Client: How does a small helical protein grip a surface where exposed hydrophobic side chains sit among charged ones? My target is a SAM-dependent methyltransferase from Sphingomonas, and my binder has 67 residues.

Target: MSSVTSPEPDRTRPILHLALRRCGEGRASARTARQLPGSRGATHDPRWSAVTAVLAELRDQGRFAVRIVDADCGTGCLLINAVHHARALGFTAIEGHGIDGSPALIGRARAAADRVRDFGVGVTFEMADMAGALAAEQDLLPDIVLWQDSRADGARPETLRALEAGGAVVLGDRKPQDLGGRSA

Starting binder: QLRGLSDEERDSVGQAIENIKSVIPQIDDDEETLEIAKELIEALEEGNIEEARKLIRRLIKRQRAKQ

Computed backbone of the complex, before any changes:
């Protein structure tokens, strides 16, 4: 039996396992994500490796404060796992904000975040449309912005450029070759 | 104050405050960052979550400016 309240989370512990505990109903198994169809593993999202790499790079730069926004968050699984990964990397001031146009998905996302009960990770969810959310974020200093570039009405190119000029890494759900010309 | 929070909420806020205090030695040569961090601790001690969110954004702005 583990001695329980060890304050030293194992960095090699699978992110999938953490995601399953944070998104599921609290069985401490790697398989609990199957209970929430939209939470079937943040680590399988095509953007997950980029999210973790950006967070690690920010830590290497000495950052301890980070803001992550998911402009089309669904049930919040990717965002919730991303902010908890940031905490595992040593960020001490973490804000996550998720947006989705579906009231039902936002309700589920809020419920999932409430089950985590971690005031060291501030995650909030808002019902709004993705394009409006992306435009609003230009003044809010996100470090990482997740969005669905497969949606036809999602973003104006000027909005994406403004977010990147402000310092955000903007990650769409399409393959990187569609956005590769932005790696400056 | 932290009065009126459940024991679980109080513990979680306390952990957030301790995490922020742990970085103070790394930032004590930057007075602006230090002042923002102190204000964030105060906001958390008062349970003022909206102010805490604004202060996190100010920290991010300051940290980016130093890069």
């Amino acid at each position: 039996m583990s001695s329980v309240t060890s304050p030293e989370p194992d960095r090699t512990r699978p992110i999938l396992h953490l995601a399953l505990r944070r998104c599921g109903e609290g069985r401490a198994s790697a398989r609990t994500a199957r209970q929430l169809p939209g939470s079937r593993g943040a680590t399988h999202d095509p953007r997950w490796s980029a999210v973790t790499a950006v967070l690690a790079e920010l830590r290497d730069q000495g950052r301890f404060a980070v803001r992550i926004v998911d402009a089309d968050c669904g049930t919040g699984c990717l965002l919730i796992n991303a902010v908890h990964h940031a905490r595992a990397l040593g960020f001490t001031a973490i804000e996550g904000h998720g947006i989705d146009g579906s009231p039902a998905l936002i309700g589920r996302a809020r419920a999932a975040a409430d089950r985590v009960r971690d005031f060291g990770v501030g995650v909030t969810f808002e019902m709004a449309d993705m394009a409006g959310a992306l435009a609003a974020e230009q003044d809010l200093l996100p470090d990482i912005v997740l969005w669905q570039d497969s949606r036809a009405d999602g973003a104006r190119p000027e909005t994406l450029r403004a977010l990147e000029a402000g310092g955000a890494v903007v990650l769409g759900d399409r393959k990187p070759q569609d956005l590769g010309g932005r790696s400056a | 104050q932290l009065r009126g929070l459940s024991d679980e909420e109080r513990d979680s806020v306390g952990q957030a405050i301790e995490n922020i205090k742990s970085v103070i030695p790394q930032i004590d040569d930057d007075e602006e960052t230090l002042e923002i961090a102190k204000e964030l601790i105060e906001a958390l001690e008062e349970g003022n979550i909206e102010e805490a969110r604004k202060l996190i954004r100010r920290l991010i702005k300051r940290q980016r400016a130093k890069q």

Consultant: It has to cover greasy patches without stranding charges. The binder's first helix lies against the target's Phe119 and Phe64, while its third crosses strands bearing Arg67 and Glu95. Every structure and effect here comes from a computed model of the interface, with nothing measured.

Client: In the first trial, does p.Leu40Met tighten or loosen the modelled complex?

Consultant: Neither, so the starting design remains the running best. Leucine and methionine in the second helix both merely graze the target's Ala93, probably too lightly for the difference to matter.

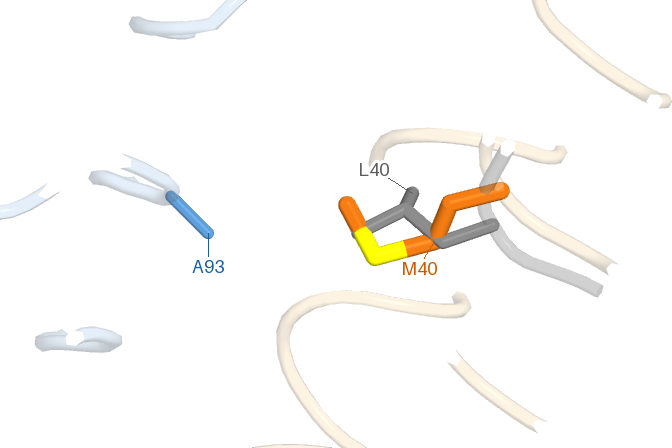
The p.Leu40Met substitution near target Ala93, with the old side chain gray, the new one orange and target residues blue. Each close-up shows one of several predicted models, with close polar atoms joined by dashes; the text counts only contacts that most of the models share.

Client: With p.Ser12Thr, does the binder hold on any differently?

Consultant: Not in the prediction, and it is not kept. Serine in the first helix touches the target's Phe119 and hydrogen-bonds to its backbone. Threonine rests against the target's Asp118 instead, apparently an even trade.

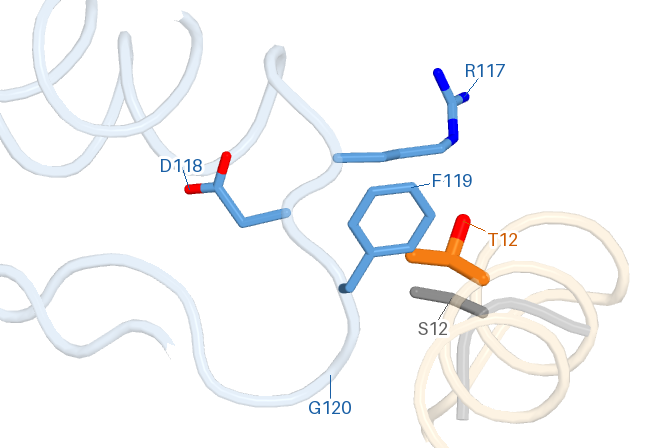
The p.Ser12Thr substitution with target Arg117, Asp118, Phe119 and Gly120.

Client: Say what p.Glu9Gln does to the interaction.

Consultant: Nothing notable is predicted, so we leave it. The first-helix glutamate lies against the target's Phe119, whereas neutral glutamine only brushes the target's Arg117. Neither that charge nor that contact seems essential.

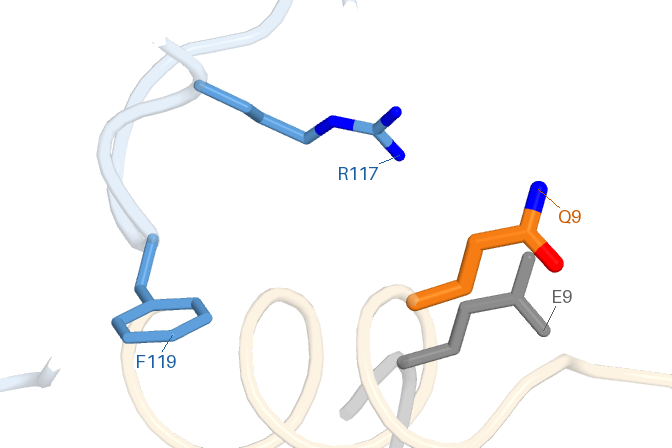
The p.Glu9Gln substitution with target Arg117 and Phe119.

Client: Would you expect p.Arg57Asn to loosen the hold?

Consultant: Yes, the model loosens it, and arginine stays. From the third helix, Arg57 forms a salt bridge with the target's Glu95 and lies against the target's Arg67 despite their like charges. Asparagine hardly reaches Glu95, and the binder shifts position, suggesting that the longer side chain helps seat it.

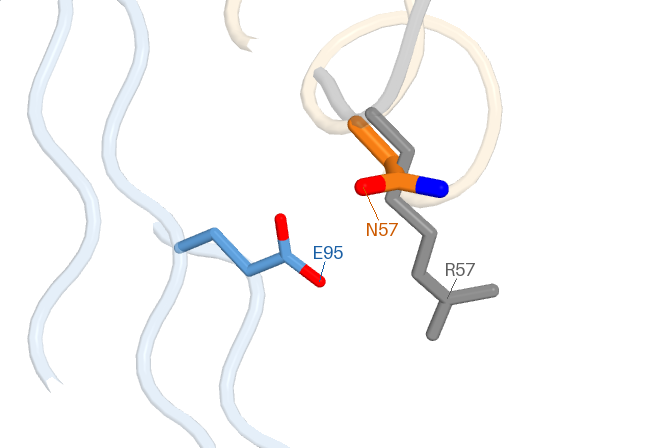
The p.Arg57Asn substitution near target Glu95, with the old binder overlaid on the new pose.

Client: What does p.Arg57Leu + p.Arg64Gln do to binding?

Consultant: Predicted binding holds steady, and neither is adopted. Leu57 makes only glancing contact with the target's Arg67 and Glu95, but the binder's Arg53 now pairs with Glu95, perhaps compensating. Farther along the helix, Gln64 replaces a salt bridge to the target's Asp143 with a hydrogen bond and retains a backbone bond to the target's Leu141.

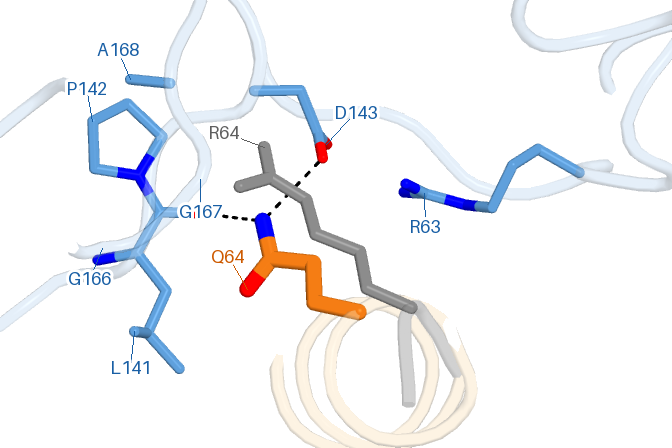
The p.Arg64Gln substitution with target Arg63, Leu141 to Asp143 and Gly166 to Ala168.

Client: Does p.Leu59Ala + p.Ile60Gln tighten or loosen the modelled complex?

Consultant: It loosens it, so both are dropped. In the third helix, Ala59 still meets the target's Phe64 but loses the target's Ala65. Gln60 gives up the target's Val66 while gaining hydrogen bonds to its Asp143 and Leu141 backbone. Those bonds may not repay the lost hydrophobic contact, though neither substitution can be blamed individually.

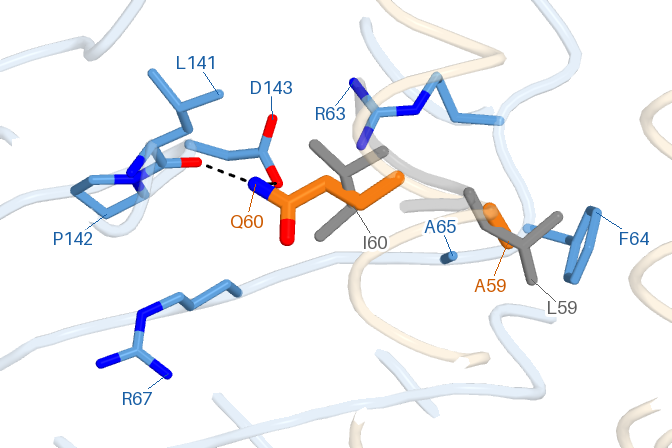
The p.Leu59Ala + p.Ile60Gln pair with target Arg63 to Ala65, Arg67 and Leu141 to Asp143.

Client: If we swap in p.Arg57Ala, does the hold change?

Consultant: Yes, the binder is predicted to lose hold, so we keep arginine. Alanine gives up the salt bridge to the target's Glu95 and the contact with its Arg67. Like asparagine, it seems too short, and removing the nearby like charge does not make up for that.

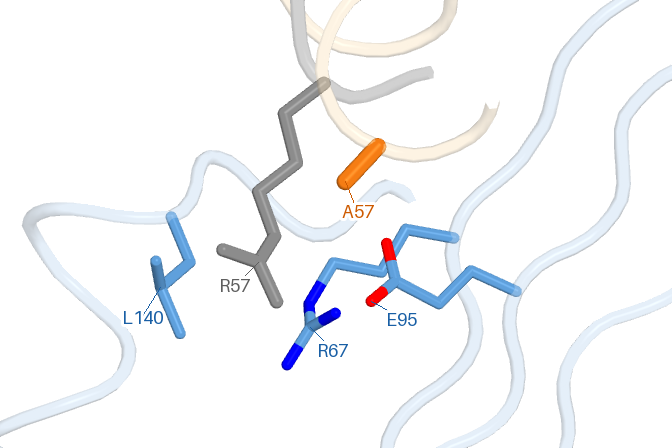
The p.Arg57Ala substitution with target Arg67, Glu95 and Leu140.

Client: Say what p.Arg57Tyr + p.Ile60Val does to the interaction.

Consultant: The modelled interaction holds, leaving the running best unchanged. Tyrosine loses the salt bridge but lies against the target's Arg67 and Leu140, while valine preserves isoleucine's contacts with the target's Ala65, Val66 and Arg67. Bulk may stand in for charge at binder position 57, although leucine and tyrosine each come with a second substitution.

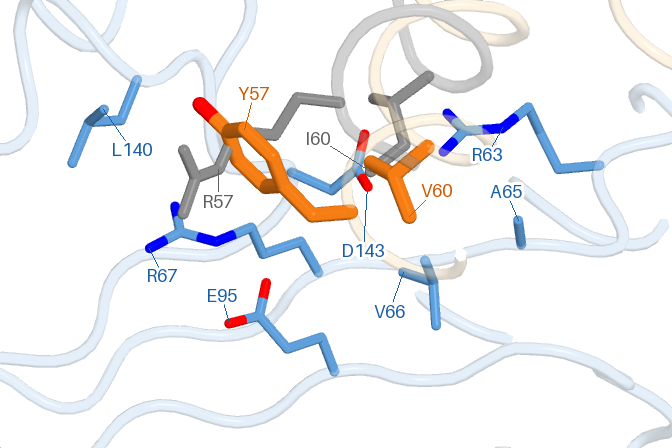
The p.Arg57Tyr + p.Ile60Val pair with target Arg63, Ala65 to Arg67, Glu95, Leu140 and Asp143.

Client: Would you expect p.Ile56Arg to loosen the hold?

Consultant: No, it tightens the predicted hold and becomes the running best. This third-helix isoleucine contacts only the target's Ala93. Arginine keeps that contact and adds a salt bridge to the target's Glu95 and a hydrogen bond to its Phe119 backbone. A long stem with a polar tip appears to suit this mixed surface.

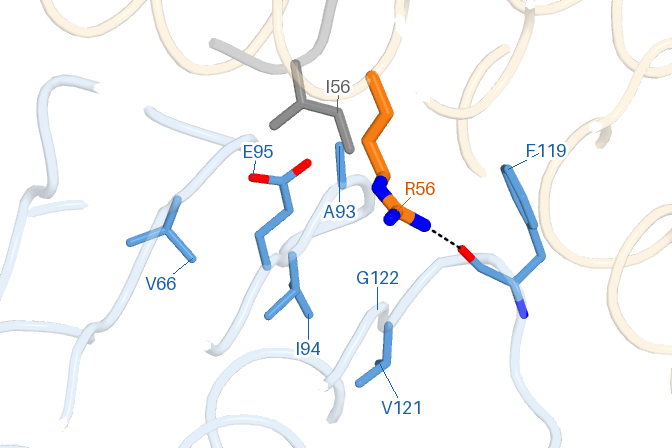
The p.Ile56Arg substitution with target Val66, Ala93 to Glu95, Phe119, Val121 and Gly122.

Client: Building on that, what does p.Asn19Ile do to binding?

Consultant: It weakens predicted binding greatly and is discarded. Both residues touch the target's Thr92 from the first helix, while the binder's Arg56 loses its salt bridge. A branched hydrophobic residue may suit this polar edge poorly, but the contacts do not explain so large a loss.

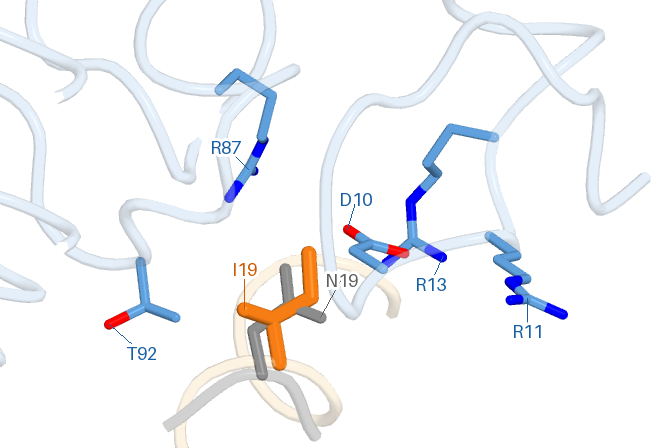
The p.Asn19Ile substitution with target Asp10, Arg11, Arg13, Arg87 and Thr92.

Client: In the model, does p.Thr33Phe tighten or loosen the complex?

Consultant: It loosens it, so threonine stays. The ring, on the second helix, skims the target's Phe64 just as threonine does. Meanwhile the binder's Ala16, Leu44 and Ala52 leave the target's Phe119, although its Val13 arrives there. The added bulk may disturb the fit indirectly.

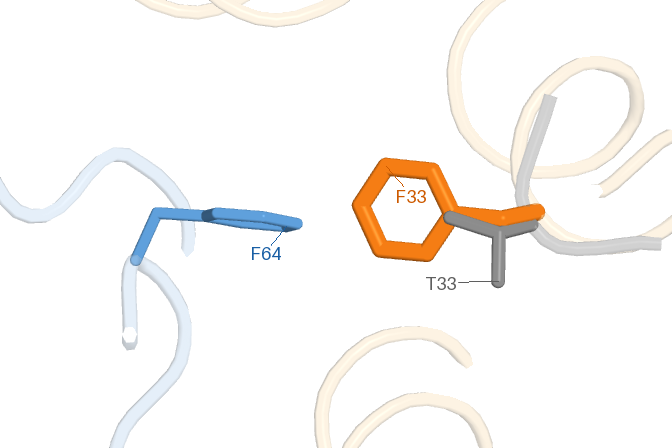
The p.Thr33Phe substitution near target Phe64, with the old binder overlaid on the new pose.

Client: Does the p.Gln67Met variant hold on any differently?

Consultant: Yes, its predicted hold is weaker, and it is set aside. The binder's terminal glutamine hydrogen-bonds to the target's Arg63, whereas methionine only leans on it. The binder's Arg56 also loses its salt bridge. A good hydrogen-bond acceptor probably makes the better neighbour for Arg63.

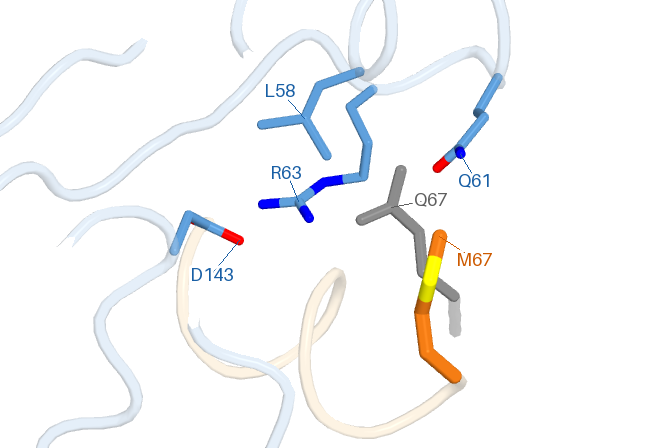
The p.Gln67Met substitution with target Leu58, Gln61, Arg63 and Asp143.

Client: Say what p.Ser22Tyr + p.Leu44Ile does to the interaction.

Consultant: The computed interaction is much the same, so neither is retained. First-helix position 22 has no lasting target contact as serine or tyrosine. In the second helix, Ile44 draws back from the target's Phe119, but the binder's Val13 gains contact there, possibly offsetting it.

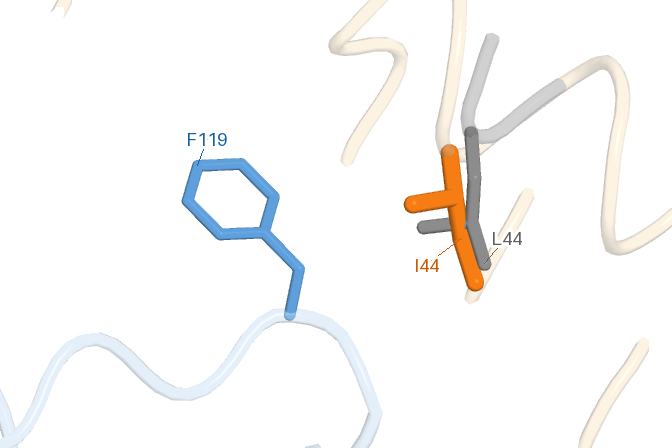
The p.Leu44Ile substitution near target Phe119, with the old binder overlaid on the new pose.

Client: Would you expect p.Ala16Met to loosen the hold?

Consultant: No, the prediction is tighter, and it joins Arg56 in the running best. Alanine in the first helix touches only the target's Phe119. Flexible methionine also reaches the target's Ala93 and Gly120, plausibly filling space beside the ring. The binder's Arg56 loses its salt bridge here too, so that bridge seems dispensable.

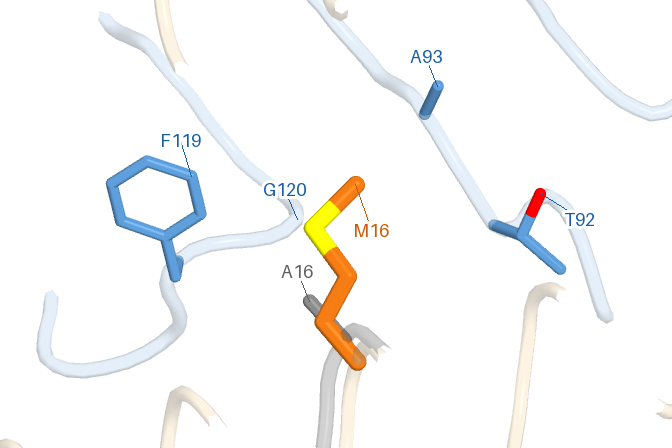
The p.Ala16Met substitution with target Thr92, Ala93, Phe119 and Gly120.

Client: What does p.Gln26Tyr do to binding?

Consultant: Nothing notable in the model, and the running best stands. At the end of the first helix, glutamine grazes the target's Gly62 and Phe64, and tyrosine grazes its Val4. Both seem too peripheral to count.

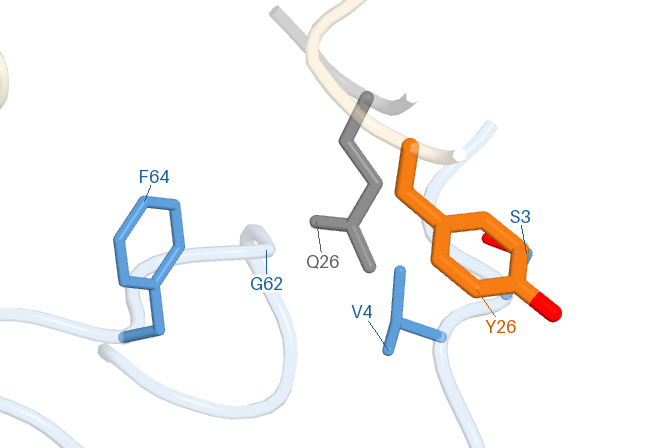
The p.Gln26Tyr substitution with target Ser3, Val4, Gly62 and Phe64.

Client: Does p.Ser12Leu + p.Gln26Tyr tighten or loosen the modelled complex?

Consultant: It tightens it, and both enter the running best. Leu12 trades serine's backbone hydrogen bond for packing against the target's Arg117 and Phe119. Tyr26 makes no persistent contact and does little alone, so leucine probably deserves the credit. Its greater hydrophobic reach may supply what threonine cannot.

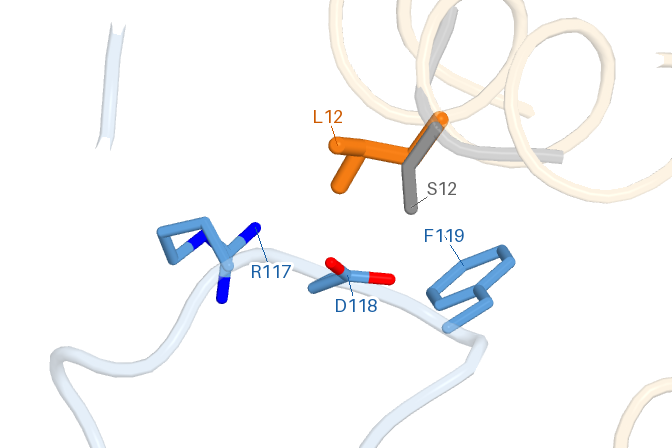
The p.Ser12Leu substitution with target Arg117, Asp118 and Phe119, with the old binder overlaid on the new pose.

Client: If we swap in p.Ala65Leu, does the hold change?

Consultant: Not really, by the prediction, so the binder keeps alanine. Near the end of the third helix, leucine turns a faint contact with the target's Leu141 into a firm one, and the binder's Arg64 regains a bond to that residue's backbone. These gains bring no evident benefit, and the contacts do not say why.

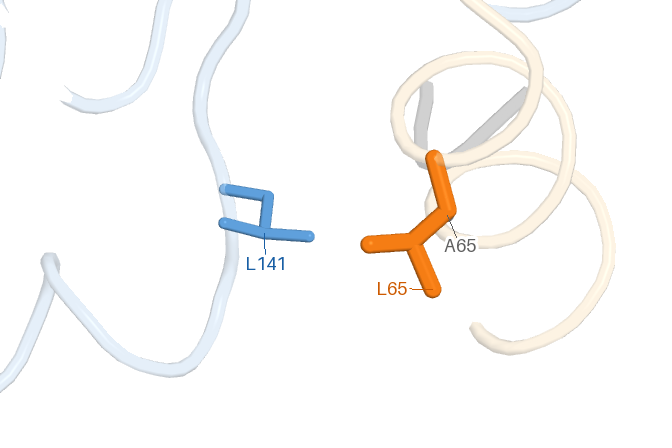
The p.Ala65Leu substitution beside target Leu141.

Client: Which design comes out best overall?

Consultant: The one carrying p.Ser12Leu + p.Ala16Met + p.Gln26Tyr + p.Ile56Arg. Its predicted binding is far better than the starting design's, and the model is confident about its interface.

Final binder: QLRGLSDEERDLVGQMIENIKSVIPYIDDDEETLEIAKELIEALEEGNIEEARKLRRRLIKRQRAKQ

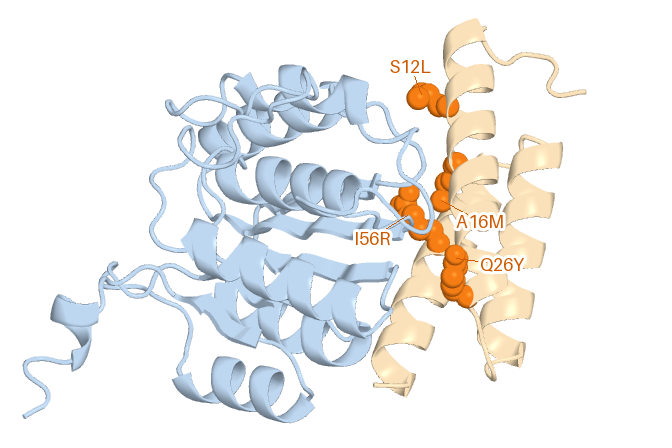
The final complex, with the target pale blue, the binder pale orange and side chains that differ from the start as orange spheres.

Client: What does this target want from a binder?

Consultant: The predictions favor generous hydrophobic side chains around the target's Phe119, especially the binder's Leu12 and Met16, supported by Val13 and Ile49. The binder's Val23, Ile27 and Leu59 cover the target's Phe64, and a branched hydrophobic residue at binder position 60 lies across the strands.

Around those patches, they favor long side chains with polar tips. The binder's Arg56 bonds to the target's Phe119 backbone, its Arg57 pairs with the target's Glu95, and its Arg64 with the target's Asp143, though some uncharged replacements at 57 and 64 are tolerated in combination. The binder's Gln63 and Gln67 hydrogen-bond to the target's Arg63, and in the final model its Asn19 bonds to the target's Arg87.

On the binder, the predictions argue against short side chains at 57, shrinking 59 while making 60 polar, phenylalanine at 33, methionine at 67 and, above all, isoleucine in place of Asn19.